# Minibinder design against a copper monooxygenase domain

A methionine in a surface loop, with a tryptophan nearby, marked one end of this binding site, and a stretch of β-sheet with neighbouring arginines made up much of the rest. The target was a copper type II ascorbate-dependent monooxygenase C-terminal domain-containing protein from the PVC group, possibly just one domain of it. All structures and binding effects here were model predictions, and experiments might show something different.

Target sequence: MGLVFAKDKPQYEVRTVGVAHMGISIPPHTAAHVETKTQRVPFDIPIMGFMPHMHIRGAAFKYEAIDESGKSEILLDIPRYDFNWQLNYSYKTPKLVPRGSTIKVTAVYNNSEGNAANPDPGKRVKWGPQTIDEMMIGYVEYFVPLTEPKVEAK

Starting 72-residue minibinder: QPFSYEDFDDLFQRIMEGVEEMMDKGNSPEEIIRVVRKILKKYSKDDDSDGFYEFRSFVMQHVDEILEVYFQ

Predicted starting complex, target first:
């Protein structure tokens, strides 16, 4: 759903795509374990917002855009992630990330005794569908025009 | 024999690279989908777990979105 509205009728359709790191492996007794994932951007993407997703050990999440020259720009930096307050973060106007860029997501996990929500800091935690497992998904919301999509490549 | 989630990350990357290459070469969306499905079917012979089903759905969601935007 779009977070920036036209006055009367929507002229855009909101789509969602995610950058996922399914191979995460979070060691036991570790307060700040870092995982990263990159994904190439295959078309110009007018980003409207983000919805980072981790489970109960998720502590921080960051999105970066890396252009073809290797120059990095922070798109969103969430230094204190809370599984119980999973927020959707929006731009007032779309942020264009051009085709050929790379989206890099960085997640930090607290799998230590210091995390009060952690049921078992002694276990290595991997990707899984339950809240006692973990996930790493950098969802990105973007606009697609509703009137007439372009059919010509490039 | 069953694939791990770590293997799925690598396979996802390779599939997305292949999709972009096929788009650049002018392959049709139907050809691209057929190739992606063939790759996924090859791996499903070794792993028919809930994890593989989740991965397959994630791949197809991405491929469908890319093709819809690029060809439409």
């Amino acid at each position: 759903m779009g977070l920036v509205f036209a006055k009367d009728k929507p002229q855009y359709e909101v789509r969602t795509v995610g950058v996922a790191h399914m191979g995460i492996s979070i060691p036991p007794h570790t307060a700040a374990h870092v995982e990263t994932k990159t994904q190439r951007v295959p078309f110009d993407i007018p980003i409207m917002g983000f919805m980072p997703h981790m489970h109960i050990r998720g502590a921080a999440f960051k999105y970066e855009a890396i252009d073809e020259s290797g120059k990095s720009e922070i798109l969103l930096d969430i230094p204190r992630y809370d599984f119980n307050w999973q927020l959707n973060y929006s731009y007032k106007t779309p942020k264009l990330v051009p085709r050929g860029s790379t989206i890099k997501v960085t997640a930090v996990y607290n799998n230590s005794e210091g995390n009060a929500a952690n049921p078992d800091p002694g276990k290595r935690v991997k990707w899984g569908p339950q809240t006692i497992d973990e996930m790493m998904i950098g969802y990105v919301e973007y606009f697609v025009p509703l009137t007439e999509p372009k059919v010509e490549a490039k | 024999q069953p694939f791990s989630y770590e293997d799925f990350d690598d396979l996802f990357q390779r599939i997305m690279e292949g999709v972009e290459e096929m788009m650049d070469k002018g392959n049709s969306p139907e050809e691209i989908i057929r190739v992606v499905r063939k790759i996924l079917k090859k791996y499903s012979k070794d792993d028919d777990s809930d994890g593989f089903y989740e991965f397959r759905s994630f791949v197809m969601q991405h491929v469908d979105e890319i093709l819809e935007v690029y060809f439409q």

At the start, binder helix 1 ran from target Met22 to target Arg40 and Arg99. Binder helix 3 crossed the sheet from target Trp127 to target Arg15 and Phe43. Each variant was built on the current lead, the best design up to that point, and its substitutions were carried forward only if it outperformed that lead.

## The C-terminal end and the sheet

D46L + Q72R outperformed the starting design in silico and became the current lead. Binder position 46 had no lasting target contact with either side chain. Binder Arg72 gave up the glutamine's packing against target Pro149 and sat near the like-charged target Arg15, which hardly explained a gain. Binder Tyr70, however, now lay against target Arg99 and hydrogen-bonded to it, a possible indirect benefit.

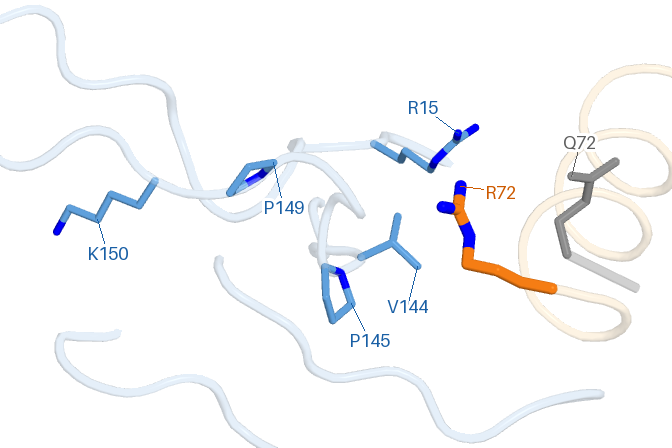
Q72R near target Arg15, Val144 and Pro149, with the old side chain in gray, the new one in orange and target residues in blue. Dashes in these pictures mark polar contacts in a single prediction; a bond that most other predictions lack is treated as absent in the text.

H62T + E68D was about level with the current lead in silico and was not kept. Binder His62 had rested on target Val17 and hydrogen-bonded to target Gln39 and the Gly18 backbone, whereas the shorter threonine only grazed the sheet. Binder Asp68 preserved the salt bridge to target Arg15 but approached target Glu13. New contacts, including binder Phe55 against target Met22, may have offset the losses.

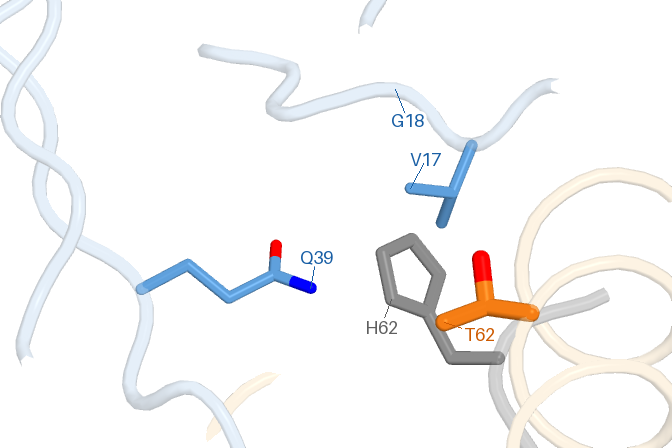
H62T beside target Val17, Gly18 and Gln39.

## Contacts along helices 1 and 3

F8L + E20R was a far poorer predicted binder and could not be placed reliably on the target. Binder Phe8 had leaned on target Met22, and binder Glu20 had formed a salt bridge with target Arg40. Reduced packing and charge repulsion were both plausible causes.

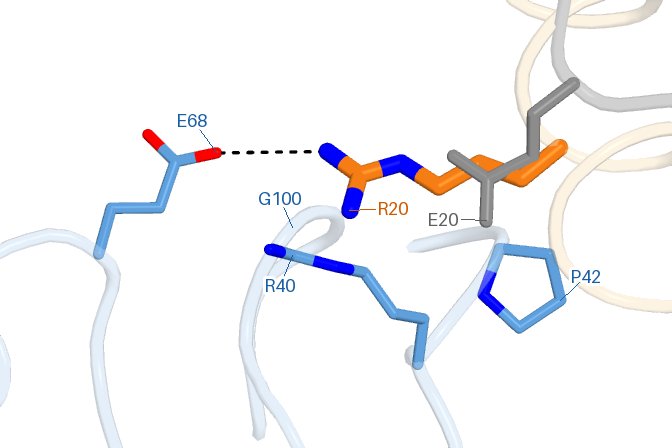
E20R with target Arg40 and Pro42.

E54L + H62I underperformed badly in silico, leaving the binding geometry uncertain. Binder Glu54 had hydrogen-bonded to target Trp127, and binder His62 to target Gly18 and Gln39. Leucine and isoleucine side chains cannot make such bonds, which may have mattered at either site.

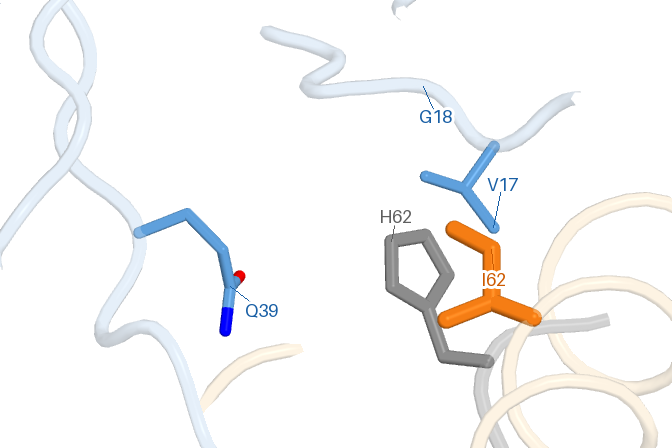
H62I alongside target Val17, Gly18 and Gln39.

With D9E + H62E, the design was a much poorer predicted binder, and no dependable complex emerged. Binder Asp9 had hydrogen-bonded to target His21 and the backbone of target Met22 and Gly23, while pairing with target Lys37. Glutamate kept the charge but may have been too long for that arrangement. The loss of binder His62 could also have contributed.

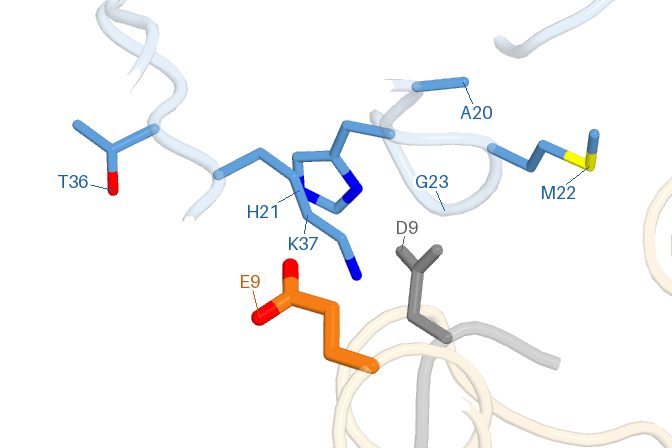
D9E near target His21, Met22, Gly23 and Lys37.

Y70R + R72Q underperformed by a wide margin in silico, with no trustworthy placement. Position 72 simply returned to its starting residue. Suspicion therefore fell more on binder position 70, where a positive charge replaced a ring that had contacted target Phe43 and hydrogen-bonded to the positive target Arg99.

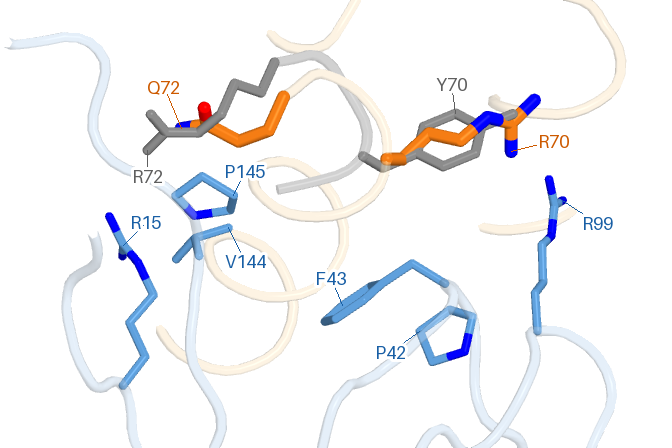
Y70R + R72Q laid onto the earlier design's pose, near target Arg15, Phe43 and Arg99.

D24Y + E54P made a poorer predicted binder. Binder Tyr24 traded a salt bridge with target Arg99 for packing against it and a hydrogen bond to the backbone of target Pro42. Binder Pro54 lost touch with target Met22 and Trp127, and binder Phe8, Phe12 and Phe58 also shed contacts. Proline's tendency to disrupt helices may have played a part.

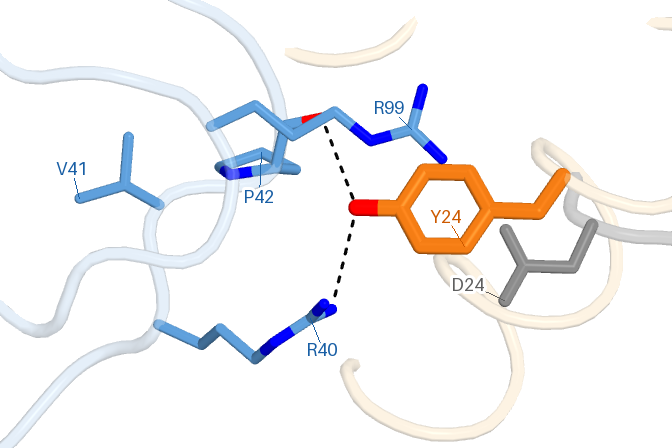
D24Y beside target Arg40, Pro42 and Arg99.

Y5R + E20K strongly underperformed in silico, and its position on the target was unresolved. Binder Tyr5 had covered target Met22 and Trp127, a largely nonpolar patch. Lysine at binder position 20, like the earlier arginine, would probably have been repelled by target Arg40.

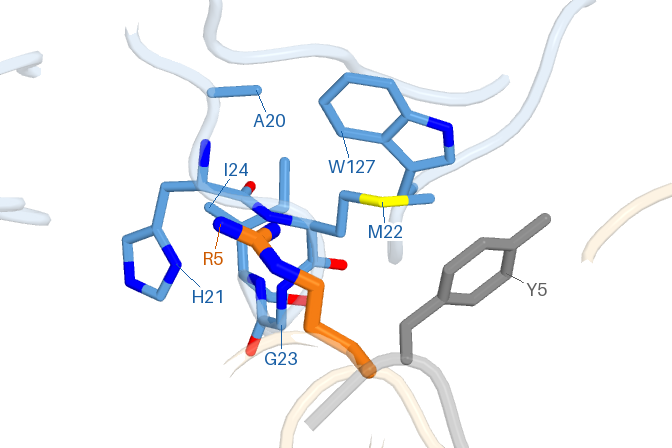
Y5R superimposed on the earlier design's pose, with target Met22 and Trp127.

## The methionine loop and the opposite end of the site

Y5N + H62T was a poorer predicted binder than the current lead. Binder Asn5 stayed against target Met22 and added a hydrogen bond to its backbone, but did not reach target Trp127. Binder Thr62 again lacked the histidine's hydrogen bonds, and binder Phe12 and Tyr70 lost packing. Since H62T had appeared in a neutral pair, it could not simply be assigned the blame.

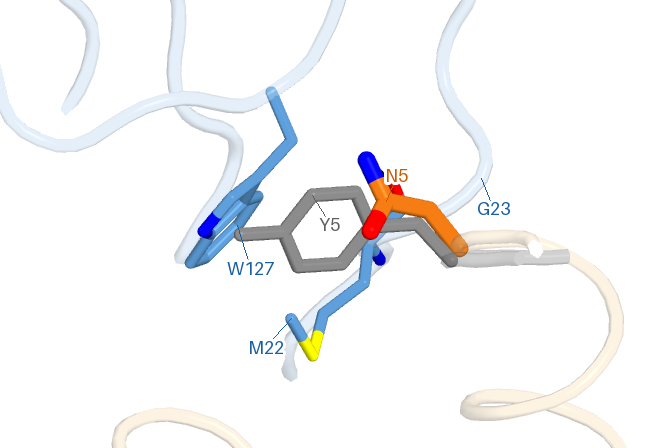
Y5N next to target Met22, Gly23 and Trp127.

In silico, E68D + V69Q underperformed heavily. Binder Asp68 retained the salt bridge to target Arg15, while binder Gln69 put a polar amide among target Phe43, Tyr142 and Val144. Binder Ile66 came away from target Phe43, and binder Phe58 and His62 also lost contacts. E68D had been tolerated in an earlier pair, so a mismatch between glutamine and this hydrophobic patch seemed the likelier cause.

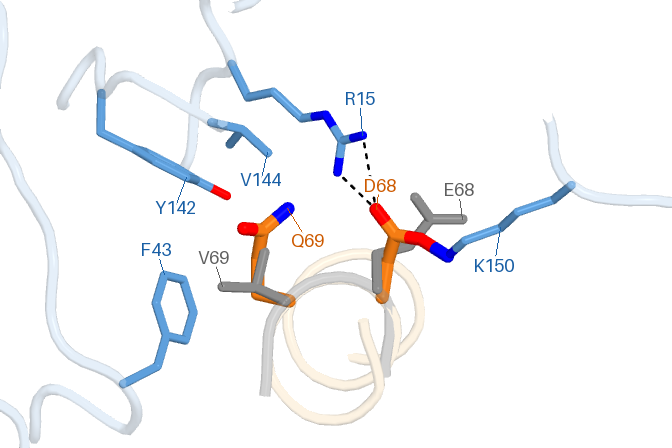
E68D + V69Q with target Arg15, Phe43, Tyr142 and Val144.

Y5V + F12T gave a far poorer predicted binder with no credible docked arrangement. Binder Tyr5 had contacted target Met22 and Trp127, and binder Phe12 had rested on target Gln39. The small, β-branched replacements offered less surface and may also have weakened helix 1.

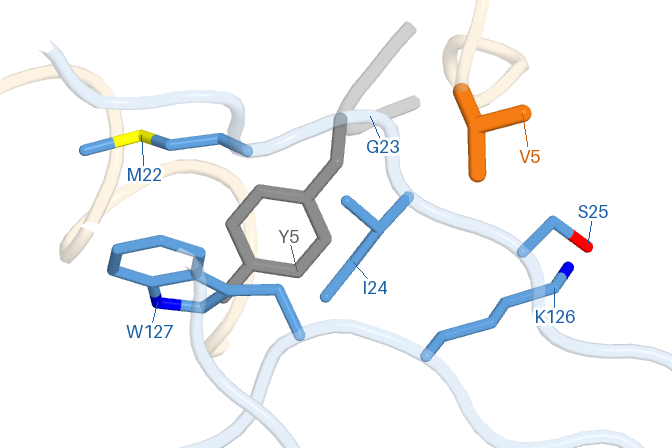
Y5V near target Met22, Gly23 and Trp127.

D9Y + D24Q underperformed severely in silico, and the complex could not be modelled with confidence. Both substitutions removed a carboxylate from the binder: Asp9 had engaged the target's methionine loop and Lys37, and Asp24 had paired with target Arg99. Neutral replacements could not form those salt bridges, and tyrosine may have crowded the loop.

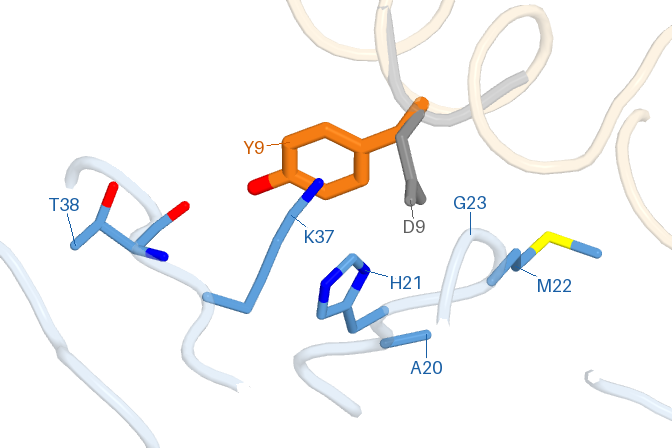
D9Y overlaid on the earlier design's pose, beside target His21, Met22 and Lys37.

D24W + E54Y was a much poorer predicted binder, without a well-defined binding mode. It removed the binder's acidic partners for target Arg99 and Trp127 and introduced large rings in their place. Whether lost polar contacts or added bulk mattered more, and at which position, remained unclear.

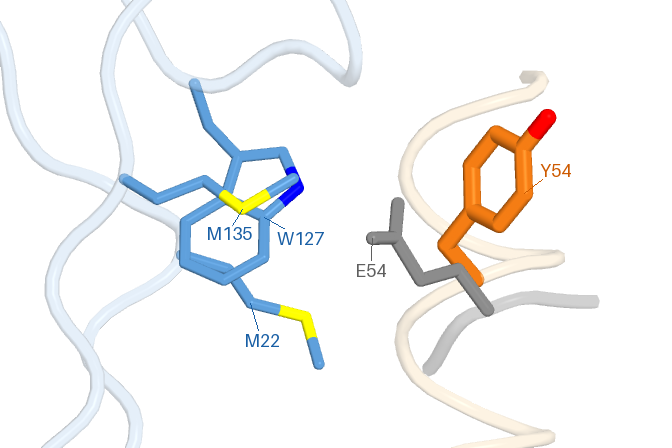
E54Y with target Met22, Trp127 and Met135.

Y5N + G51N outperformed the current lead in silico and replaced it. Binder Asn5 again hydrogen-bonded to the backbone of target Met22, and binder Asn51 settled against that methionine where glycine had only brushed it. Binder Phe58 reached target Ile137, although binder His62 and Tyr70 lost some contact. Given the earlier result with Y5N, the gain plausibly depended on adding Asn51, retaining His62, or both.

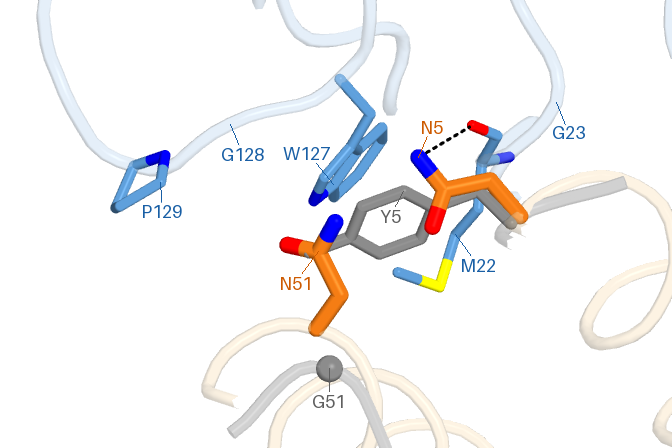
Y5N + G51N around target Met22, Gly23 and Trp127.

## Helix 3 from the tryptophan across the sheet

N51I + Q61D underperformed the new lead in silico. Binder Ile51 made only glancing contact with target Met22 and Trp127, despite being more hydrophobic. Binder Gln61 had touched target Val17 and hydrogen-bonded to the backbone of target Gly18. Aspartate made no stable contact there, perhaps because it was shorter and lacked an amide donor.

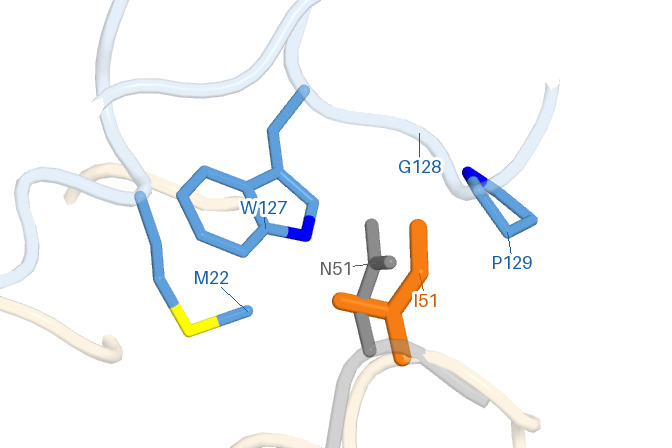
N51I beside target Met22, Trp127 and Pro129.

E65K + V69T produced a far poorer predicted binder that sat differently on the target. Binder Glu65 had formed a salt bridge with target Arg15 and a hydrogen bond with target Tyr142, whereas lysine lay against target Tyr139. Binder Thr69 left target Phe43 and Val144 for target Val14, Arg15 and Thr16. Charge reversal and a less hydrophobic side chain could both have driven the shift.

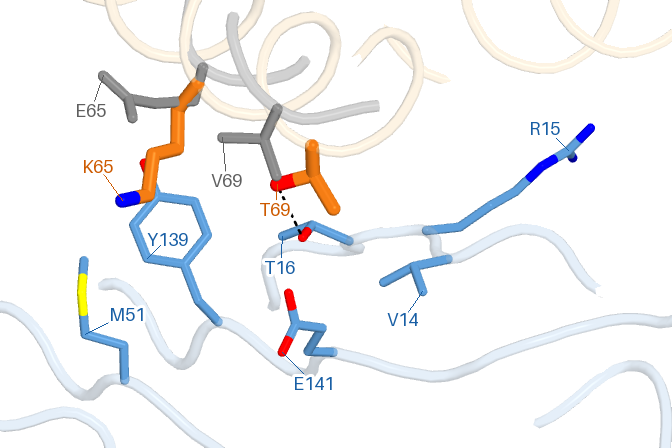
E65K + V69T, with the old binder laid onto the new pose, near target Val14, Arg15, Thr16 and Tyr139.

N51D + Q61N underperformed sharply in silico. Although chemically modest, the substitutions left neither position in sustained contact with the target, and binder Glu54 lost its hold on target Trp127. A charge may have been unwelcome beside target Met22, and binder Asn61 was probably too short to reach the sheet. Gains elsewhere, including a salt bridge from binder Glu68 to target Arg15, did not compensate.

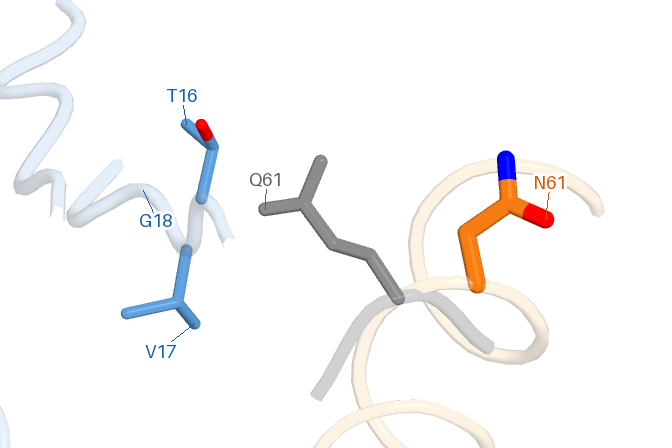
Q61N alongside target Thr16, Val17 and Gly18.

The N51M + E68P variant was a much poorer predicted binder. Binder Met51 lay against target Trp127 instead of Met22, and binder Asn5 and Phe8 also lost their packing against that target methionine. Binder Pro68 scarcely reached target Arg15 and may have distorted the end of helix 3.

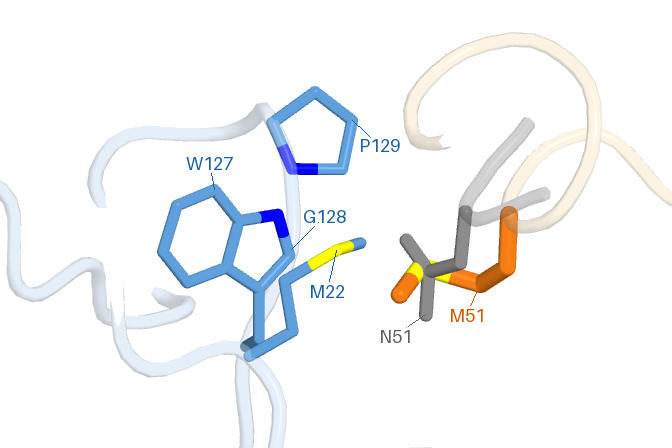
N51M near target Met22, Trp127 and Pro129.

Y53R + E54F was a better predicted binder and became the current lead. Binder position 53 made no persistent target contact before or after. Binder Phe54 gave up glutamate's hydrogen bond but nestled against target Met22, Trp127 and Ile137, while binder Phe58 left those residues and gained target Gly18. A nonpolar ring plausibly suited this patch, though its effect was not isolated. Leucine and tyrosine had appeared here in far poorer variants, so either exact side-chain character or their accompanying substitutions probably mattered.

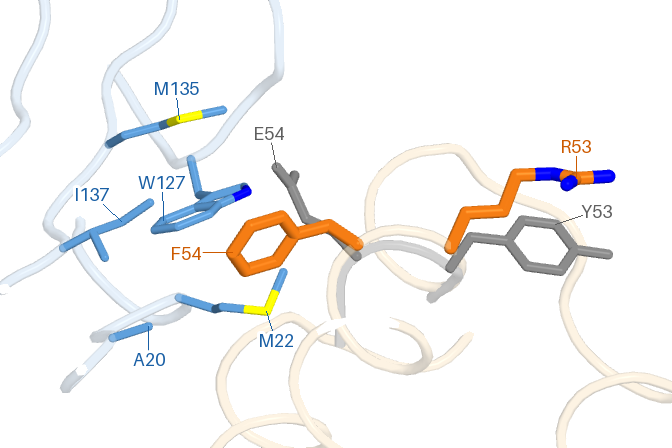
Y53R + E54F with target Met22, Trp127 and Ile137.

## The whole interface

The best design carried Y5N + D46L + G51N + Y53R + E54F + Q72R. It was a far better predicted binder than the starting design, and its interface was modelled with confidence.

Final sequence: QPFSNEDFDDLFQRIMEGVEEMMDKGNSPEEIIRVVRKILKKYSKLDDSDNFRFFRSFVMQHVDEILEVYFR

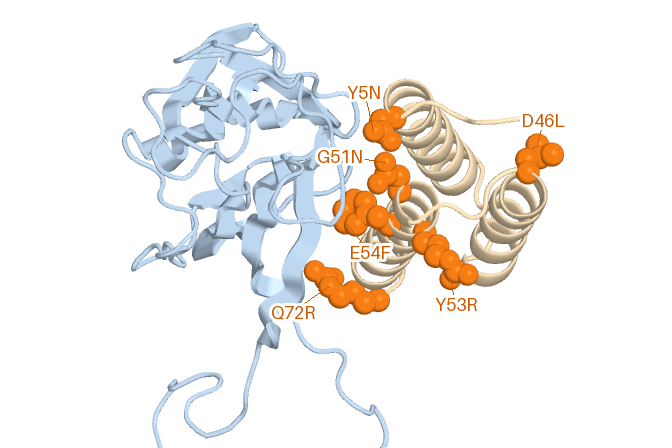
The whole final complex, with the target in pale blue, the binder in pale orange and side chains that differ from the start as orange spheres.

Because substitutions came in pairs, preferences at single positions remained inferences. Around target Met22 and Trp127, the predictions favored binder Phe8 and Phe54 for nonpolar packing, compact Asn51 beside the methionine, and Asn5 and Asp9 for hydrogen bonds to the loop backbone. Along the sheet, the best design retained binder Phe12 and Phe58 for packing, with Gln61 and His62 long and polar enough to bond to the target backbone.

At the other end, the predictions favored acidic binder residues at 20, 24 and 65, facing target Arg40, Arg99 and Arg15, and hydrophobic binder Ile66 and Val69 against target Phe43. They disfavored variants with a positive charge at binder position 20, 65 or 70, a polar residue at 69, a shorter side chain at 61, a larger one at 9, or proline within helix 3.